The target is a CheW-like domain-containing protein from Bacillaceae.

Target sequence: MNDKFLLFDIKKSMYGMGIQNVVSIEKVTEASPFPNMPEYVVGMVQIRGQIIVVIDMSSLLYNNSSQIDNDTRFILVERNETVIALMVERANEIINIEENEIKPVHSIETGTETFIIGAALEENRIITILDIEKLLTSLQDIDAIRREIAEQNNEYINEK

Starting binder sequence: MKKTYYILIFLRRRGKYSVFLLEEESARKSGFRFSFSVQVKAEELADTLKNIKDNLKDDDEVKFEFYIDEKNQ

A model of the two together, with the target as the first chain:
Amino acid sequence: MNDKFLLFDIKKSMYGMGIQNVVSIEKVTEASPFPNMPEYVVGMVQIRGQIIVVIDMSSLLYNNSSQIDNDTRFILVERNETVIALMVERANEIINIEENEIKPVHSIETGTETFIIGAALEENRIITILDIEKLLTSLQDIDAIRREIAEQNNEYINEK
Amino acid sequence: MKKTYYILIFLRRRGKYSVFLLEEESARKSGFRFSFSVQVKAEELADTLKNIKDNLKDDDEVKFEFYIDEKNQ
């Protein structure tokens, strides 16, 4: 099984997700905002003919938006055949982490979301391992995001 | 100096492939620097791999890993 993890930074903290969950990693482009979305939704971008919702991971996890710079990346992930972009402060490193190197986190004791699988120690770095599918499932507005993507696709197709 | 690259190929839903180019970093334990990625249709895969290979130096080492993800079938 694949043991490669993409490392990414959110508010100077290091996170990891299995690279098998990543569709692609893109340079950021300006997102078009749209109404009635949670604060963590930046807007929508078009990448290779697809309209994709952009989520600011700093806003999602820390309620504080990050500044966009030359290191900022979109990590494209797929959920239920819809592609979503996760905006992160940096995503340029991949490491091998074996399953037995991930120390579980007791989410019940913290009341924290169930999307944290655990933590890994790599040299002098603590890496929080996320289950991106569970993270996206835990978002209470995910159905609103999916409906808006569908409406934008219909609007594009039906425009005269 | 000779560099080692990994090309990871993931079979996705609907006959699409995610292709990653990683540079192996000898200074880190089992570390890689991400170079780029792209998702392509099956008929584009061969040209994509050729273009990646053509942009590397002739003496660079290239290793391939192919993955089939049962969860995404």

All structures and effects described here are model predictions, untested by experiment.

If F20I/K29H is introduced, the predicted verdict for binding is impairment. In the starting design, which serves as the template, binder Phe20 packs against target Ile19 and Val22, while Lys29 only grazes the target's Glu101, Glu122 and Glu123. The variant has no reliable bound pose. A smaller, branched isoleucine may cover the hydrophobic patch less well, but its effect cannot be separated from that of His29.

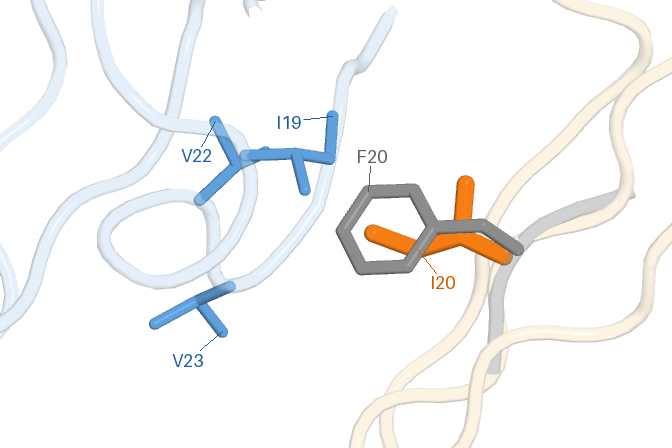
F20I beside target Ile19, Val22 and Val23, with the old side chain in gray, the new one in orange and target residues in blue. Only one of the repeated predictions is pictured each time, with dashes for its possible hydrogen bonds; the text follows the consensus of the predictions, so the two can differ.

Scoring F32V suggests much poorer binding to the target. Binder Phe32 lies in the third strand, where it packs on target Lys4 and Ile94 and pairs its backbone with that of Ile94. With valine, the model finds no convincing complex. Valine suits a strand and retains the backbone groups, so the likely problem is the loss of the ring's broad packing surface.

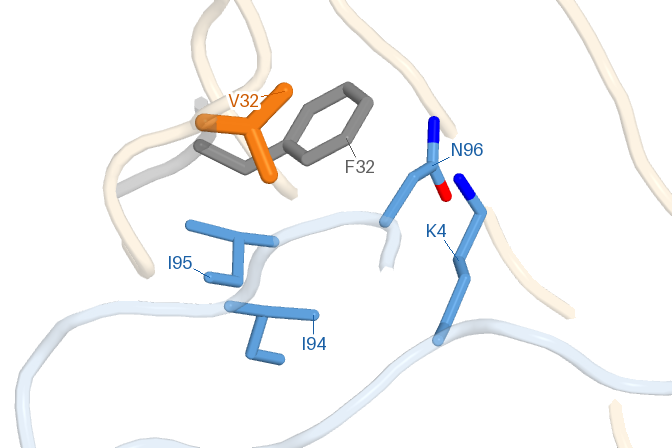
F32V with target Lys4, Ile94, Ile95 and Asn96.

The status of R28S/S37L is a predicted affinity far below the template's. The binder's loop residue Arg28 forms a salt bridge with target Glu93, though it also lies near the like-charged Arg125. Binder Ser37 rests on target Ser24 and hydrogen-bonds to the backbone of Ile25. The variant cannot be placed with confidence. Serine cannot make the salt bridge and leucine has no side-chain donor, so either loss could matter.

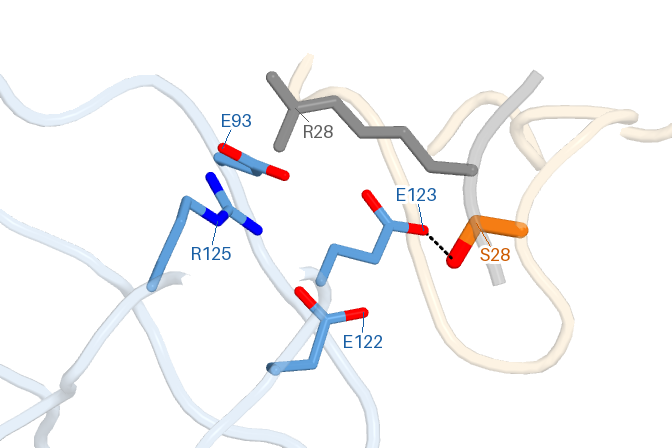
R28S with target Glu93, Glu122, Glu123 and Arg125.

With R13K/S18A introduced, binding is expected to suffer. Binder Arg13 makes a salt bridge to target Glu81, and Ser18, in the binder's second strand, hydrogen-bonds to the backbone of target Val23. No dependable pose emerges. Lysine preserves the charge whereas alanine removes the hydroxyl, which makes Ser18 the more plausible cause, although neither mutation is tested alone.

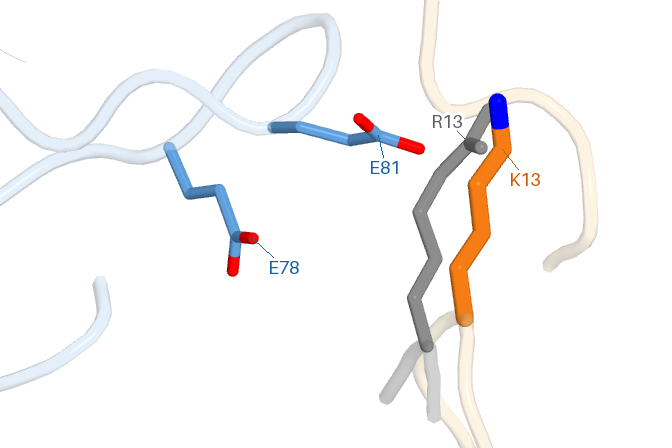
R13K with target Glu78 and Glu81.

Scoring F20L/L22M/F32H/R33H points to far weaker binding. Three of these mutations alter the binder's hydrophobic face: Phe20 covers target Ile19 and Val22, while Leu22 and Phe32 share target Lys4 and Ile94. Binder Arg33 hardly reaches target Asn92. The variant's placement is uncertain. A smaller, more polar ring at position 32 would fit the sensitivity seen with valine, but the other mutations may contribute.

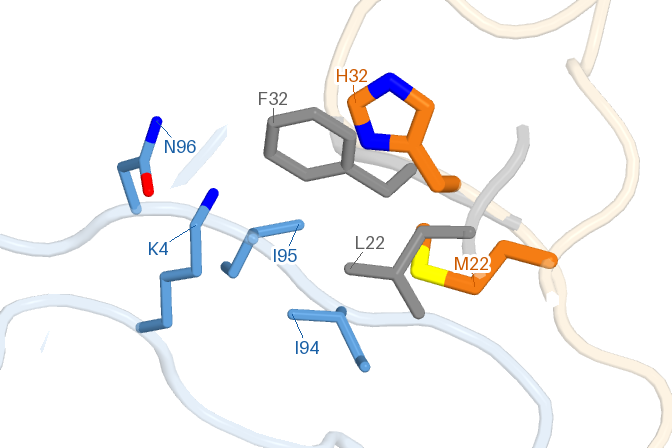
F32H and L22M with target Lys4, Ile94, Ile95 and Asn96.

For F10R/R12W/L22R/R28K, computed affinity is greatly diminished against the template. In the binder's first strand, Phe10 packs on target Asn2, Ile19 and Gln20, and Arg12 hydrogen-bonds to the backbone of target Gln20 and Val22. The variant yields no trustworthy complex. Tryptophan cannot reproduce arginine's array of donors, and Arg22 would put a positive charge beside target Lys4 and Ile94. Both look more disruptive than the charge-preserving R28K.

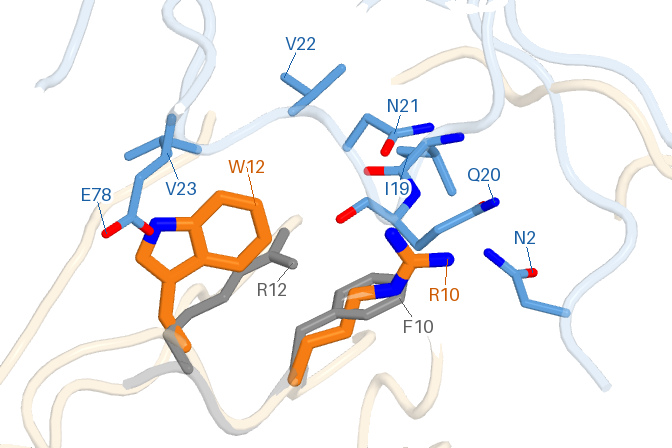
R12W and F10R, laid onto the template's pose, with target Asn2, Ile19, Gln20, Asn21, Val22, Val23 and Glu78.

If R12F/L22Y/R28L/S30G is introduced, the model's verdict is impaired binding. Phenylalanine cannot make binder Arg12's hydrogen bonds to the target backbone, leucine gives up Arg28's salt bridge, and tyrosine adds bulk where Leu22 meets target Lys4 and Ile94. Glycine may also loosen the loop where binder Ser30 pairs with the backbone of target Asn96. With no reliable pose, these explanations remain inseparable.

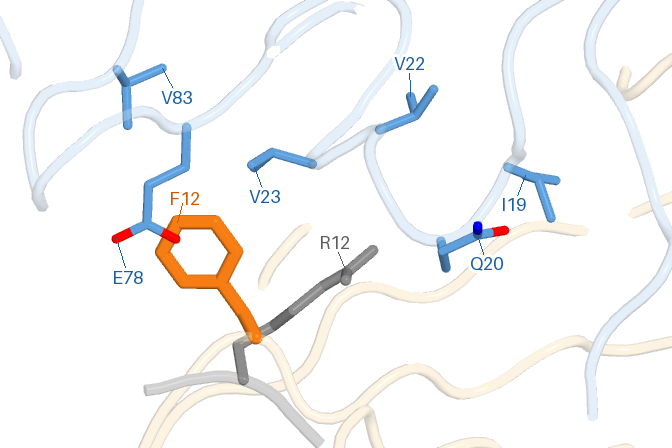
R12F, laid onto the template's pose, with target Ile19, Gln20, Val22, Val23, Glu78 and Val83.

Scoring K29Y suggests poorer binding. Binder Lys29 makes only glancing contact with target Glu101, Glu122 and Glu123, yet the tyrosine variant has no well-defined pose. The contacts do not explain this. Longer-range attraction to the acidic patch is one possibility, and would also fit the earlier variant containing K29H.

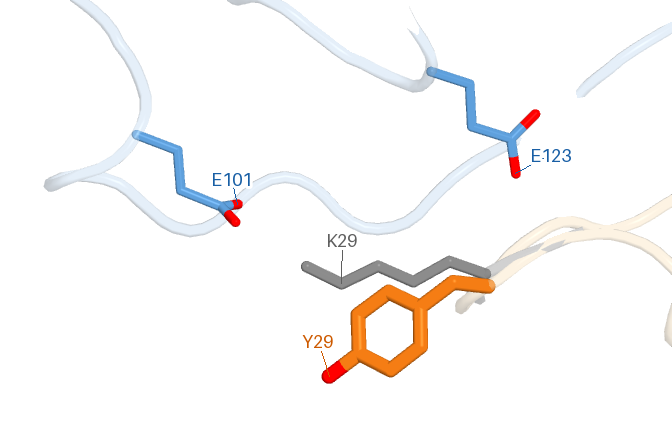
K29Y with target Glu101 and Glu123.

The status of F32Y is a predicted affinity about equal to the template's. Binder Tyr32 keeps the packing on target Lys4 and Ile94 and the backbone pairing with Ile94, and adds a hydrogen bond to target Asn96. Set beside valine and histidine, this suggests that a large aromatic ring is what counts. The extra bond brings no evident gain, perhaps because it replaces bonds to water, and the template keeps Phe32.

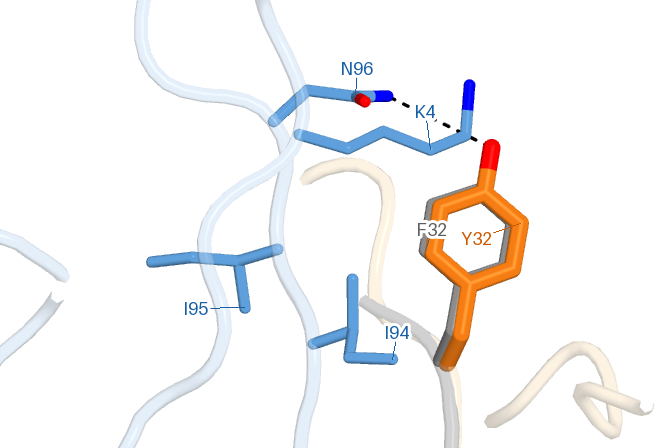
F32Y with target Lys4, Ile94, Ile95 and Asn96.

If Y6E/F34L/D58G is introduced, the predicted verdict is improvement. Binder Tyr6 has no steady contact, whereas Glu6 forms a salt bridge with target Lys4, which already pairs with binder Glu65. Leu34 preserves Phe34's packing on target Ile25, Asn92 and Ile94 and its backbone bond to Asn92. Position 58 has no stable contact before or after. The new charge pair is an appealing explanation, though it is not isolated. This variant becomes the template.

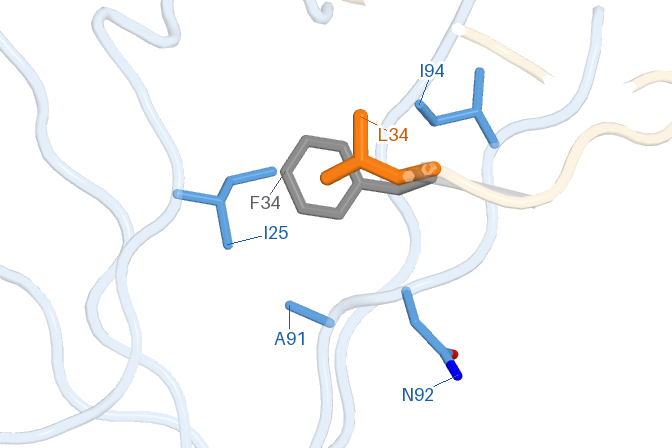
F34L with target Ile25, Ala91, Asn92 and Ile94.

Scoring G31R suggests better binding to the target. Binder Gly31, in the third strand, merely brushes target Ile94 and Ile95. Arg31 packs on Ile95 and forms salt bridges with target Glu122 and Glu123, despite the nearby Arg125. Meanwhile binder Arg28 loses its bridges to those two glutamates and to Glu93. Position 31 seems the better place from which to reach this acidic patch, since the arginine's long stem also supplies packing. G31R is carried forward.

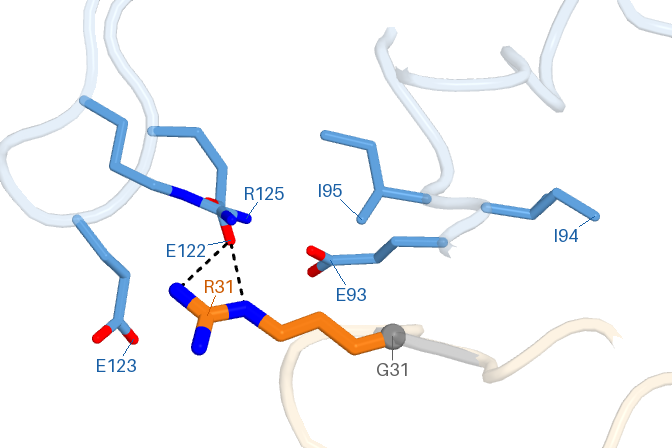
G31R with target Glu93, Ile94, Ile95, Glu122, Glu123 and Arg125.

For R28K/Q39N, modelled affinity improves over the template. Binder residue 28 now only skims target Glu123, whether it is arginine or lysine, and the shorter Asn39 packs on target Val23 as Gln39 does. These unchanged contacts offer no explanation for the gain. Both mutations join the template.

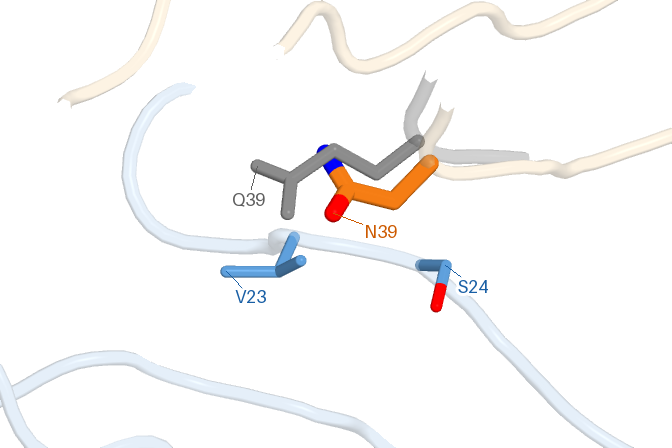
Q39N with target Val23 and Ser24.

Introducing R12E/R14S/L34Q/S37R is predicted to impair binding severely. Glutamate cannot donate the hydrogen bonds that binder Arg12 makes to the backbone of target Gln20 and Val22. Glutamine brings a polar amide to the site where Leu34 packs between target Ile25 and Ile94, and arginine may be too long to replace Ser37 against Ile25. Binder Arg14 has no steady contact to lose. No credible pose is found, and the damage may be shared.

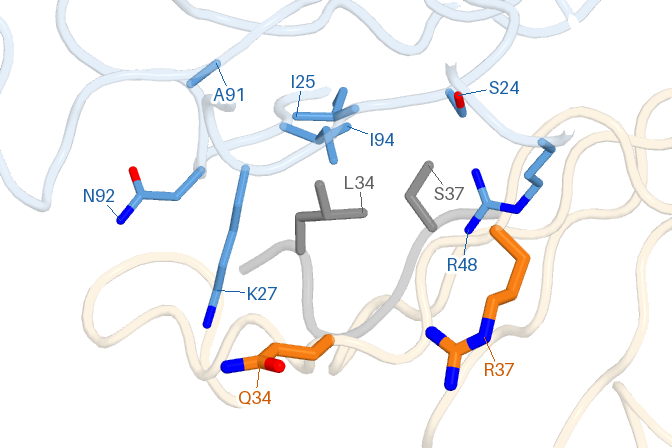
L34Q and S37R, laid onto the template's pose, with target Ser24, Ile25, Lys27, Arg48, Ala91, Asn92 and Ile94.

Scoring F10H/R14S/S30T/S37N suggests stronger binding. Binder His10 keeps Phe10's contact with target Gln20 but gives up Ile19, and Ser14 lightly touches target Glu78. Thr30 retains the backbone pairing with target Asn96, while Asn37, like serine, packs on target Ile25 and hydrogen-bonds to its backbone.

Elsewhere, binder Arg12 gains packing on target Val23 and a salt bridge with Glu78, binder Arg13 loses its bridge to Glu81, and binder Tyr67 moves from target Asn2 to Met1. A better-seated Arg12 may account for the gain, but no single mutation can be credited. All four pass into the template.

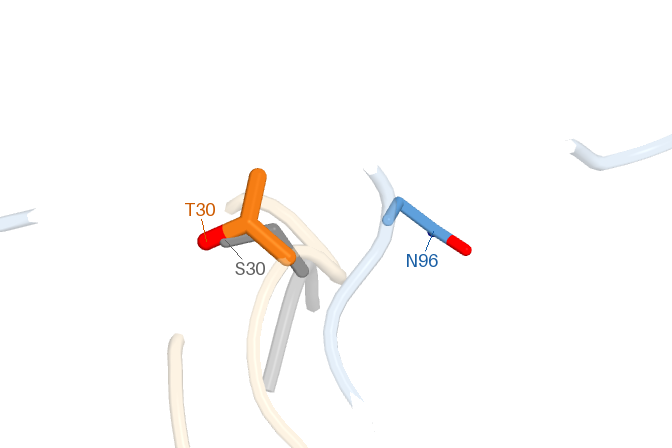
S30T with target Asn96.

The status of E24Q/Y67M is a predicted affinity far below the template's. Binder position 24 has no steady contact in either form. Tyr67, in the fourth strand, packs on target Met1, whereas Met67 lies against target Asn2, Ile19 and Gln20, and the pose shifts. Binder Arg13 gains a salt bridge to target Glu133, and binder Lys28 gains one to Glu101 and a backbone bond to Asn96. However, binder Leu8 leaves target Lys4, and Arg12 loses its bonds to the backbone of Gln20 and Val22. The new peripheral contacts apparently cannot make up for these central ones.

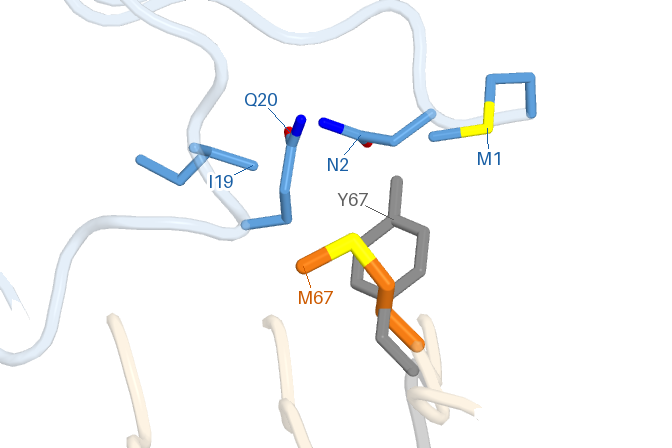
Y67M with target Met1, Asn2, Ile19 and Gln20.

If R12L/L22Y/N37W is introduced, the expected verdict is a large impairment. Leucine could mimic binder Arg12's packing on target Val23, but neither its backbone-directed hydrogen bonds nor its salt bridge with Glu78. Tyrosine may crowd Leu22's site at target Lys4 and Ile94, and tryptophan is far bulkier than Asn37 beside target Ile25. The model cannot settle on a pose. Every variant replacing Arg12 has fared worse, though always with other mutations present.

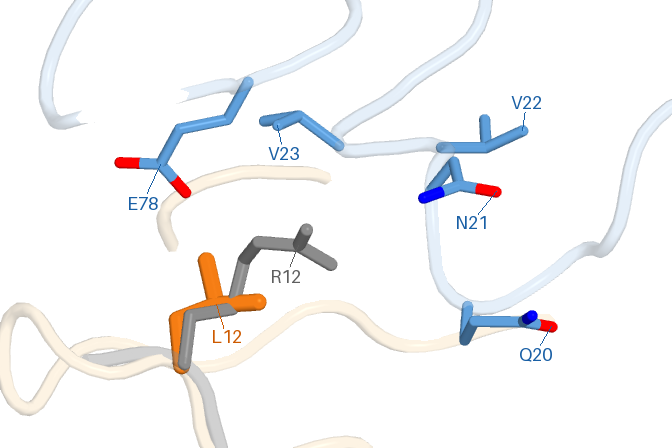
R12L, laid onto the template's pose, with target Gln20, Asn21, Val22, Val23 and Glu78.

Scoring E6A/L8A/F20L/E65A suggests much poorer binding. The alanines remove both of the binder's salt bridges to target Lys4, along with the side chain of Leu8, which packs on Lys4 and Ile19. F20L also shrinks the cover over target Ile19 and Val22. No reliable complex remains, consistent with a need for charge pairing and packing in this region, although their shares are unknown.

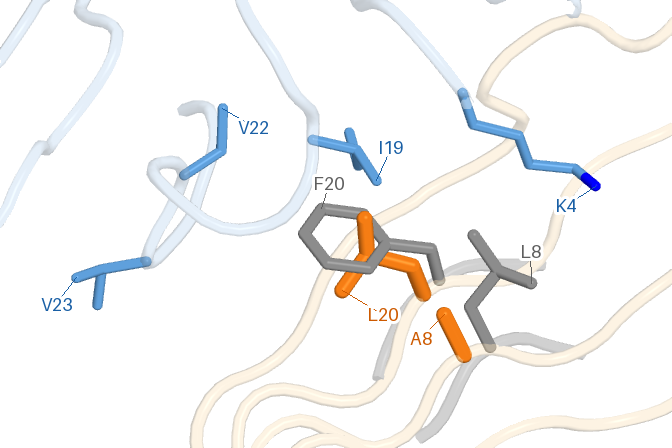
F20L and L8A, laid onto the template's pose, with target Lys4, Ile19, Val22 and Val23.

The best design overall is the template carrying Y6E/F10H/R14S/R28K/S30T/G31R/F34L/S37N/Q39N/D58G. It is predicted to bind far better than the starting design, with a confidently modelled interface.

Final binder sequence: MKKTYEILIHLRRSGKYSVFLLEEESAKKTRFRLSFNVNVKAEELADTLKNIKDNLKGDDEVKFEFYIDEKNQ

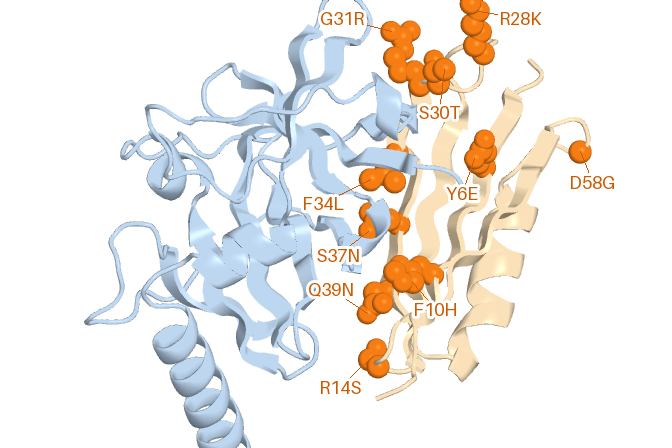
The final complex, with the target in pale blue, the binder in pale orange and the side chains that differ from the start as orange spheres.

The predictions favor a binder that pairs its backbone with target Asn92, Ile94 and Asn96, through binder positions 34, 32 and 30, and lays hydrophobic side chains alongside. Position 32 prefers phenylalanine or tyrosine, while position 34 accepts leucine or phenylalanine. Binder Leu8, Phe20 and Leu22 complete the cover over target Lys4, Ile19, Val22 and Ile94.

Around this core, the favored design surrounds target Lys4 with glutamates at binder positions 6 and 65, and reaches target Ile95 and Glu123 with an arginine at 31. The target backbone from Gln20 to Ile25 is met by hydrogen-bonding side chains: binder Arg12, which also pairs with target Glu78, Ser18, and a small polar serine or asparagine at 37.

The clearest things to avoid, each shown by a single mutation, are shrinking binder Phe32 to valine and exchanging Lys29 for tyrosine. Combined mutations also argue, less directly, against replacing binder Arg12, Phe20 or Leu22, putting bulky residues at 37, stripping the acids around target Lys4, or gaining peripheral contacts at the cost of the central pose.